Q: The target is the peptide chaperone PqqD from Acidobacteriota: MVRARVAELTDASVPKFAAGCRWGGPTEAPVVLFPEGAIRVEGTGRVILELCDGHFSLAEIVQKLETQFILAPKGKISADVRTFLEQLHAKRIVDY
The starting binder is a nanobody, numbered sequentially: EVQLVESGGGLVQAGGSLRLSCVASGITIRGHVLAWYRQPPGNERDWVATIDDEGTMYADSVKGRFTVSRDNAKNTLYLQMNSLEPEDTATYYCWDVNRDIWGQGTLVTVSS

The two are predicted to dock like this:
Amino acid sequence: MVRARVAELTDASVPKFAAGCRWGGPTEAPVVLFPEGAIRVEGTGRVILELCDGHFSLAEIVQKLETQFILAPKGKISADVRTFLEQLHAKRIVDY
Amino acid sequence: EVQLVESGGGLVQAGGSLRLSCVASGITIRGHVLAWYRQPPGNERDWVATIDDEGTMYADSVKGRFTVSRDNAKNTLYLQMNSLEPEDTATYYCWDVNRDIWGQGTLVTVSS
Repeated sequence: MVRARVAELTDASVPKFAAGCRWGGPTEAPVVLFPEGAIRVEGTGRVILELCDGHFSLAEIVQKLETQFILAPKGKISADVRTFLEQLHAKRIVDY
Repeated sequence: EVQLVESGGGLVQAGGSLRLSCVASGITIRGHVLAWYRQPPGNERDWVATIDDEGTMYADSVKGRFTVSRDNAKNTLYLQMNSLEPEDTATYYCWDVNRDIWGQGTLVTVSS
């Protein structure tokens, strides 16, 4: 029996902070704390992570961002969100 | 003019203890996320511990042996290191995460 080694990110995935991760620091300059360190989160990354609360699918997150950034090239927001979440998943900050 | 200065490193036998200090000047650390990292010889910098107003986190390798704390009145971050092992040998750095400022590091050598 072979188990999958990497969780696949799909439109139906529901991302959330991984166990042991949380926001920290001042509200206006938040930091993500996780068991292997801390990262500063700025700009669009912060907006994405604020939606990673376990209640929105990837498709819904992308749709919400597309209504906010209407001038973005088609597909750009989806690609950027996917890349960002995959990077954070590799750091064990986000589960999906 | 803004800086973090670590001190308290040195040579200690396995099983011993050291207390590291990180004094901030030109900034206040109150309310910030503060962390300790370490860089073993020939290796990358590894996370050790983090403290903010809500609590502390520790790497599994130091949990139960190290304690991070701070004294806002003295503008100082501390790392109490007990039950030291040779694998704890490293240069220890403090980091004010909110300001993205690192100290210069203090060397800890644990002999067997």
Where do they meet?

A: The site spans the target's strand residues Arg22, Val31, Leu33 and Ala38 and loop residues such as Pro26, Pro35 and Arg40. The binder approaches with its three CDR loops and framework Trp47. Every structure, gain, loss and tie here is computed rather than measured.

Q: The opening round changes threonine 50 and aspartate 52 to asparagine, valine 97 to glutamate and aspartate 100 to threonine. Can this variant out-bind the parent sequence?

A: No, it is predicted to fall far short, with no reliable pose. Losing Asp52's salt bridge to target Arg22 may hurt, as may placing a charge against target Val31 and Ala38.

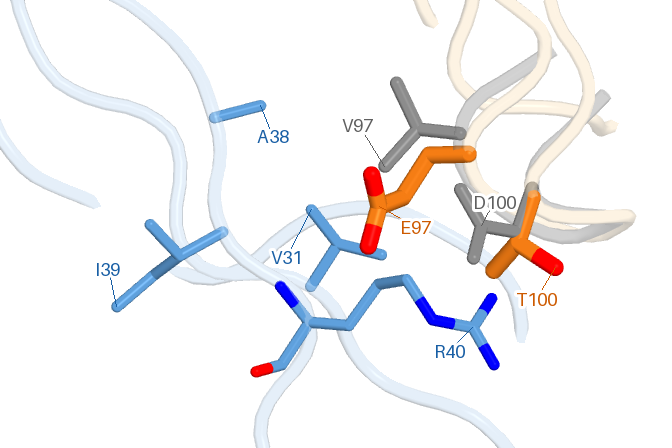
Valine 97 to glutamate and aspartate 100 to threonine, overlaid on the parent pose near target Val31, Ala38 and Arg40, with old side chains gray, new ones orange and target residues blue. Here and below, any dashes link polar atoms that lie close in one sampled model; the text follows the consensus of the predictions, so the two can differ.

Q: How do glycine 31 to histidine, threonine 50 to leucine, glutamate 54 to methionine and aspartate 100 to glutamate rate for affinity?

A: Negative, the prediction says. The binder shifts pose: Leu50 meets target Pro26 instead of Leu33, and Glu100 pairs with target Arg22, which position 54 abandons. His31 finds no lasting partner.

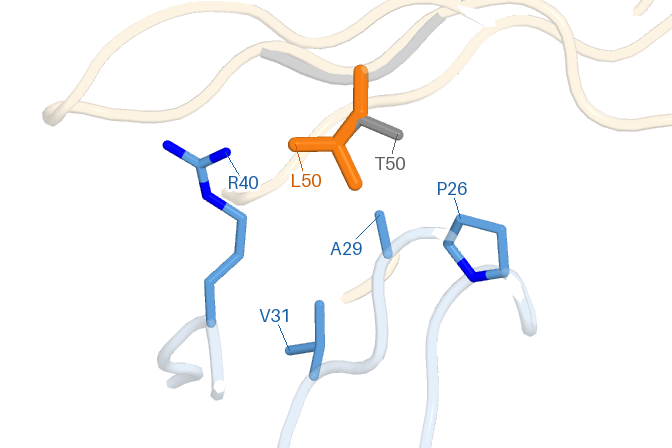
Threonine 50 to leucine, with the old binder overlaid on the new pose, near target Pro26 and Val31.

Q: Following valine 33 to methionine in CDR1 and valine 97 to isoleucine in CDR3, how does binding compare?

A: It is predicted to be much worse, without a dependable pose. Both valines rest against target Val31, so larger side chains may crowd this hydrophobic patch.

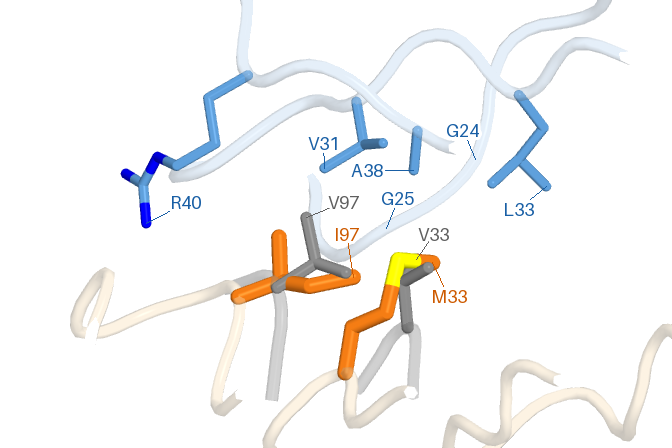
Valine 33 to methionine and valine 97 to isoleucine near target Val31, Leu33 and Ala38.

Q: Tighter or looser after valine 33 to proline, threonine 50 to serine, aspartate 52 to lysine and methionine 57 to alanine?

A: Far looser in the model, and the pose is uncertain. Three side chains touching target Leu33 change at once, while Lys52 brings a positive charge toward target Arg22. Any could contribute.

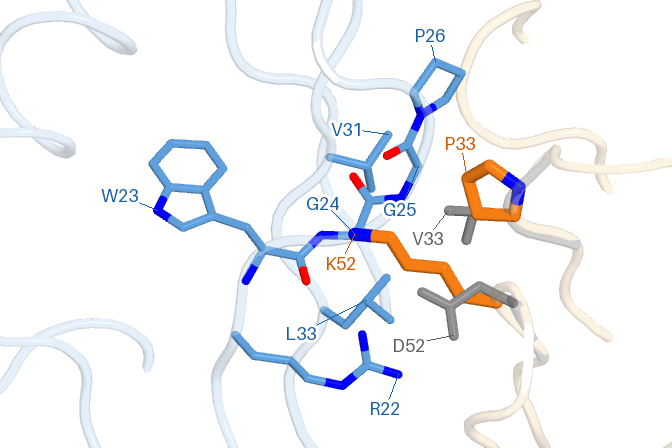
Valine 33 to proline and aspartate 52 to lysine, overlaid on the parent pose near target Arg22 and Leu33.

Q: Is glutamate 54 to glutamine, in CDR2, an improvement?

A: Yes, a predicted improvement, and it becomes the parent sequence. Gln54 gives up a salt bridge with target Arg22, but lies against that residue and hydrogen-bonds to the target's Trp23 backbone. The amide can donate a hydrogen bond, which may matter more here than charge.

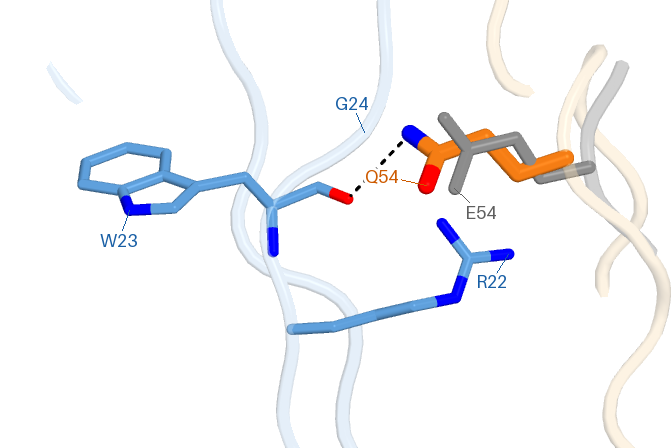
Glutamate 54 to glutamine beside target Arg22 and Trp23.

Q: Can glutamine 54 to arginine with asparagine 98 to threonine beat that parent?

A: Yes, by prediction it can, and both carry forward. Arg54 keeps glutamine's contacts despite the like charge of target Arg22. Thr98 still touches target Pro26 but lacks asparagine's bond to the Ala29 backbone. Binder Val97 gains contact with target Arg40, while Met57 leaves target Pro35. Neither substitution can be credited alone.

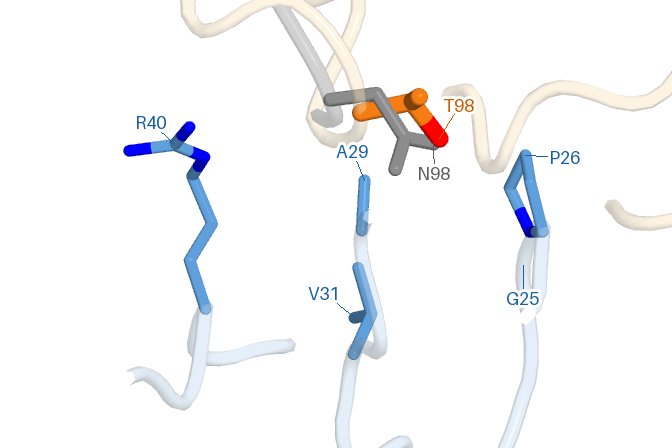
Asparagine 98 to threonine near target Pro26, Ala29 and Arg40.

Q: How would you rate arginine 54 to phenylalanine with threonine 98 to glutamine?

A: Strongly negative for predicted affinity. Phe54 loses the bond to target Trp23 and only grazes Arg22 and Gly25. Gln98 restores a bond to the target's Ala29 backbone, but Val97 loses its packing against target Arg40.

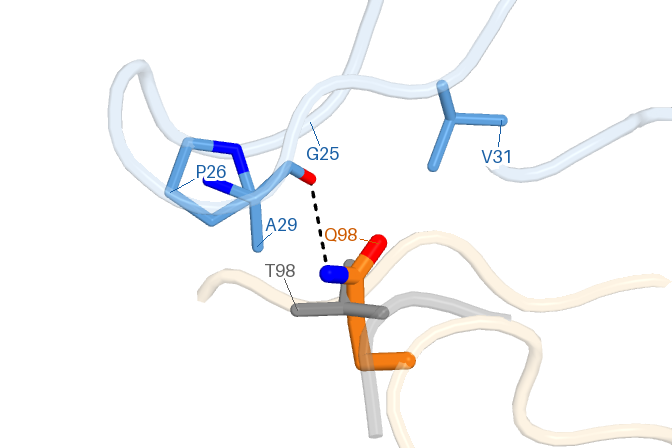
Threonine 98 to glutamine near target Pro26 and Ala29.

Q: How does the binder compare following arginine 54 to asparagine and aspartate 100 to glutamate?

A: It is expected to bind worse. Asn54, perhaps too short, makes no stable contact. Glu100 loses aspartate's salt bridge with target Arg40 and nears the like-charged target Glu42. The backbone bond to Arg40 also moves from binder Val97 to Thr98.

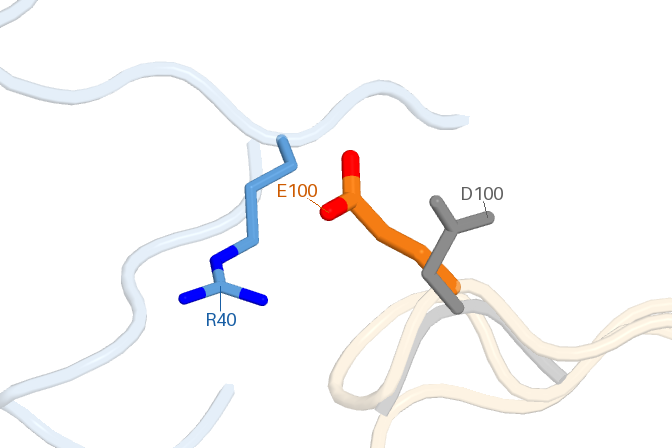
Aspartate 100 to glutamate beside target Arg40.

Q: Tighter or looser with valine 33 to serine and aspartate 100 to glutamate?

A: Much looser, as modelled, with no trustworthy pose. A hydroxyl may suit target Val31 and Leu33 poorly, although Glu100 could share the blame.

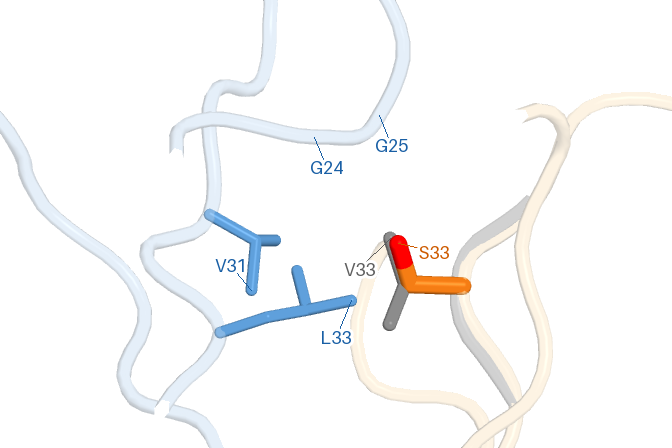
Valine 33 to serine, overlaid on the parent pose near target Val31 and Leu33.

Q: Does arginine 54 to phenylalanine alone improve on the parent sequence?

A: No, it is a predicted step backward. The ring merely brushes target Arg22 and cannot hydrogen-bond to Trp23. The drop is smaller than when Gln98 accompanied it, suggesting that glutamine added its own cost.

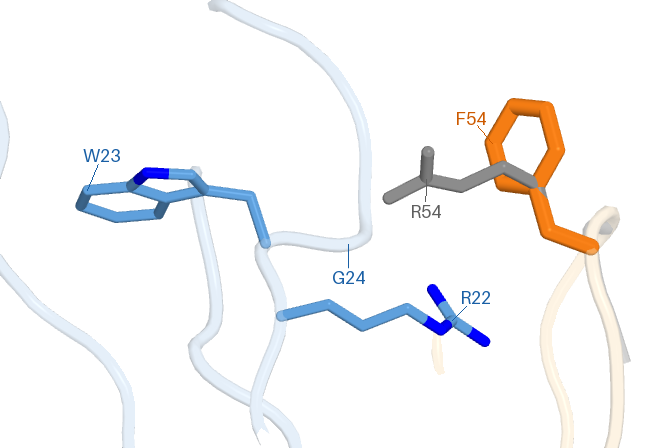
Arginine 54 to phenylalanine beside target Arg22 and Trp23.

Q: Can aspartate 100 to asparagine, in CDR3, out-bind the parent?

A: No, they tie in the prediction, so the parent stays. Asn100 still rests against target Arg40 without the salt bridge, which therefore seems dispensable.

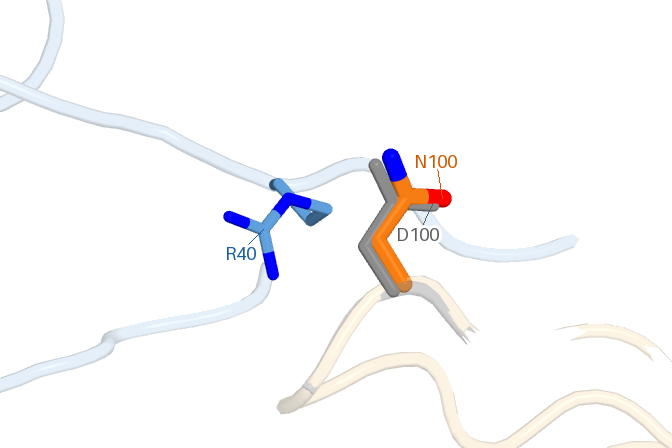
Aspartate 100 to asparagine beside target Arg40.

Q: Is glycine 55 to alanine, in CDR2, positive, negative or null?

A: Strongly negative in the model. Either residue only skims target Arg22, but contacts shift elsewhere: Asp52 replaces Thr50 against target Leu33, and Val97 stops packing against target Arg40. The loop may need a backbone shape that glycine adopts more easily.

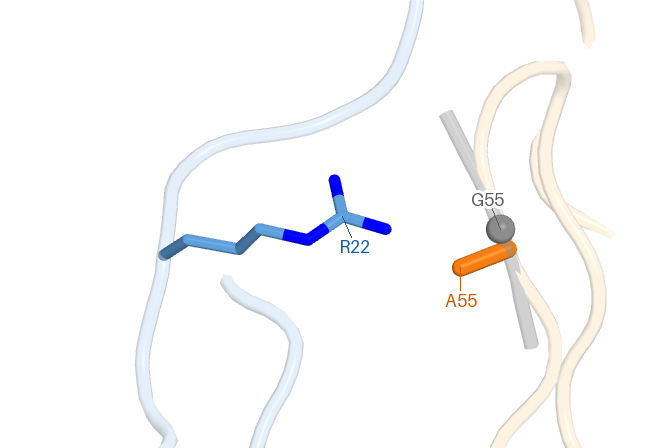
Glycine 55 to alanine beside target Arg22.

Q: How does binding compare after histidine 32 to asparagine, in CDR1?

A: It is predicted to be comparable, and the parent is kept. His32 has no consistent partner and Asn32 just reaches target Pro26, so little seems at stake.

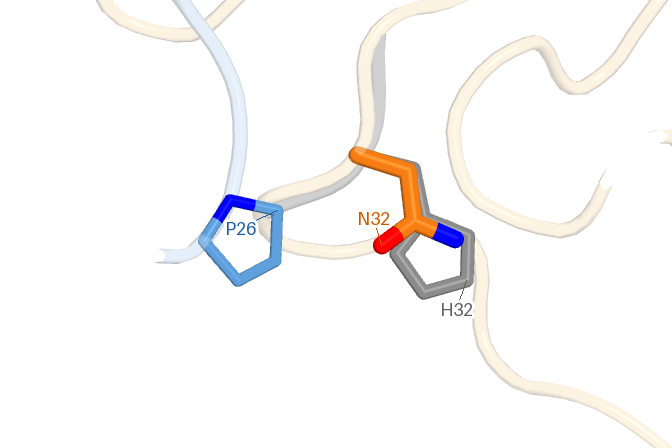
Histidine 32 to asparagine near target Pro26.

Q: Tighter or looser after glycine 31 to glutamate and valine 33 to asparagine?

A: Far looser by prediction, with no convincing pose. Glu31 adds bulk and charge near target Gly25 and Pro26, while Asn33 brings a polar group to target Val31 and Leu33. Either may be unwelcome.

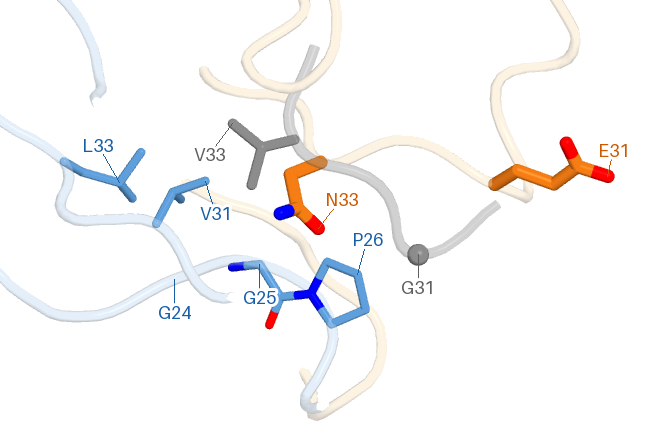
Glycine 31 to glutamate and valine 33 to asparagine near target Pro26, Val31 and Leu33.

Q: Do histidine 32 to asparagine, valine 33 to alanine, arginine 99 to valine and aspartate 100 to asparagine together make an improvement?

A: Yes, a computed improvement, and all four enter the parent sequence. Ala33 touches target Val31 and Leu33 more lightly than valine did. Val99 grazes target Arg40, where arginine had no regular contact. Binder Tyr37 and Asp52 gain hydrogen bonds to the target backbone at Ala38 and Gly25 respectively, though Val97 packs less against Arg40. The binder may be settling closer. The asparagines were each neutral alone, which points toward Ala33, Val99 or the combination.

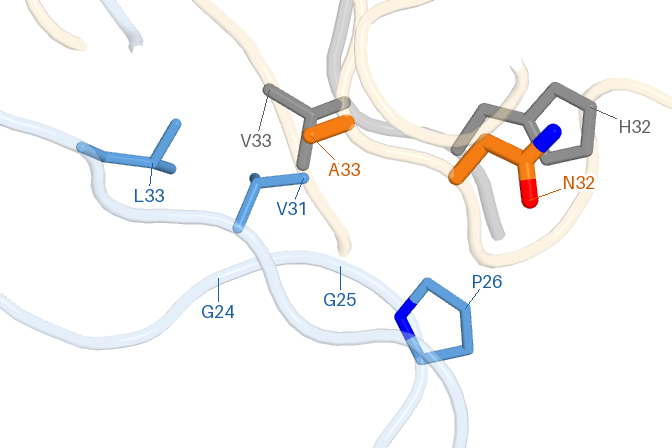
Valine 33 to alanine and histidine 32 to asparagine near target Gly25, Pro26, Val31 and Leu33.

Q: Can tryptophan 95 to glutamine, at the base of CDR3, out-bind this parent?

A: No, its predicted binding falls far short. Trp95 lies against target Ala38, a contact glutamine fails to hold. Val97 also loses its backbone bond to target Arg40, and Asp52 its contact with target Leu33, so the ring probably supports the wider interface.

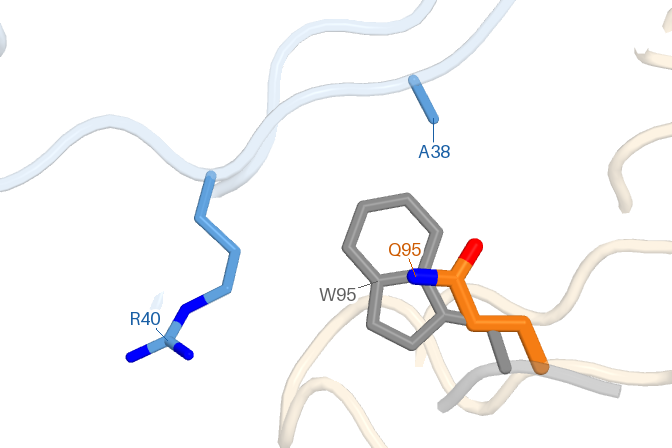
Tryptophan 95 to glutamine near target Ala38 and Arg40.

Q: How do alanine 33 to lysine and valine 97 to threonine rate?

A: Strongly negative in the prediction, leaving no credible pose. Both positions face target Val31, where a long charged chain or a hydroxyl probably fits badly.

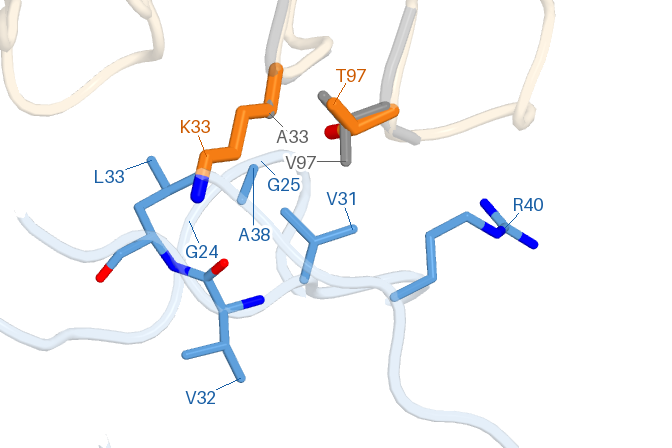
Alanine 33 to lysine and valine 97 to threonine, overlaid on the parent pose near target Val31, Leu33 and Ala38.

Q: How does binding compare following aspartate 52 to isoleucine, arginine 54 to glutamine, tryptophan 95 to phenylalanine and valine 97 to glycine?

A: It is expected to be far worse, and the pose is unresolved. Ile52 cannot pair with target Arg22, and smaller residues at 95 and 97 offer less surface to target Ala38 and Val31. The individual costs cannot be separated.

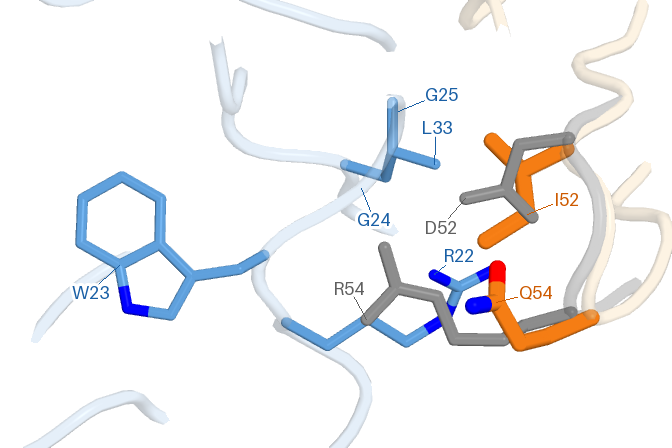
Aspartate 52 to isoleucine and arginine 54 to glutamine, overlaid on the parent pose near target Arg22 and Gly25.

Q: Tighter or looser after glycine 31 to arginine and glycine 55 to alanine?

A: Looser, as computed. Arg31 forms a salt bridge with target Glu28, while Ala55 still only skims target Arg22. Ala55 was costly alone in an earlier parent, making it the likelier cause.

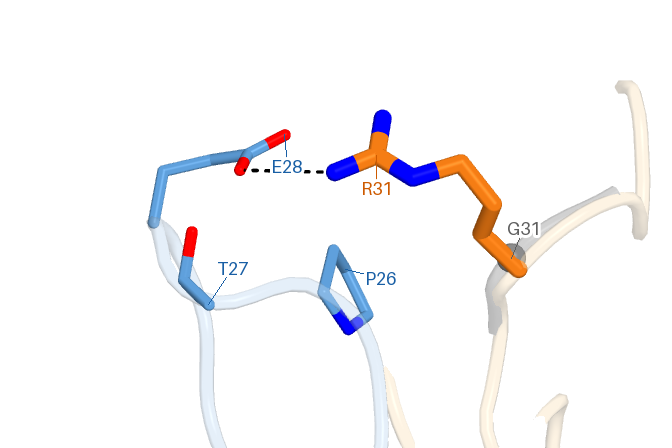
Glycine 31 to arginine near target Pro26 and Glu28.

Q: Which design comes out best overall?

A: The one carrying Asn32, Ala33, Arg54, Thr98, Val99 and Asn100. It is predicted to bind far better than the starting binder, with moderate confidence in the interface.
Its sequence is: EVQLVESGGGLVQAGGSLRLSCVASGITIRGNALAWYRQPPGNERDWVATIDDRGTMYADSVKGRFTVSRDNAKNTLYLQMNSLEPEDTATYYCWDVTVNIWGQGTLVTVSS

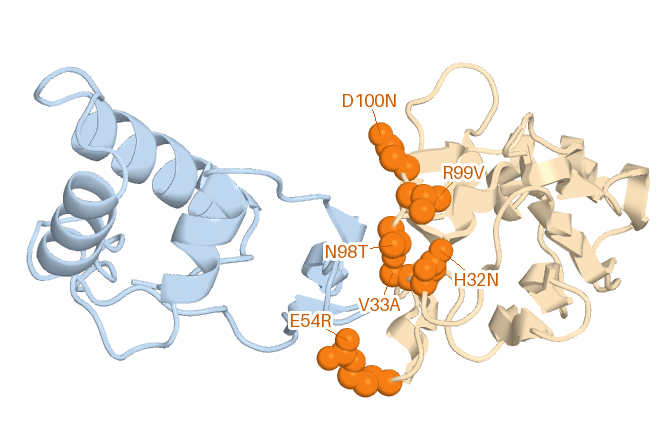
The final complex, with the target pale blue, the binder pale orange and side chains that differ from the start as orange spheres.

Q: What does this target want from a binder?

A: The predictions favor close nonpolar packing bordered by backbone hydrogen bonds. Binder Trp95 and Val97 cover target Ala38 and Val31, Thr50 and Met57 meet target Leu33, and Trp47 lies over target Pro35 to Gly37. Binder Asp52 supplies the acid for target Arg22, while Tyr37, Val97 and Thr98 bond to the target backbone at Ala38 and Arg40.

They also favor a small nonpolar residue at binder position 33, glycine at 55, and a long hydrogen-bond donor at 54, although Arg54 no longer shows its bond to target Trp23 in the best design. Position 100 accepts aspartate or asparagine. The substitutions to avoid are phenylalanine at 54, alanine at 55, glutamine at 95 and, judging only from combined changes, bulkier or polar residues at 33 and 97. A salt bridge alone is no guarantee of better predicted binding.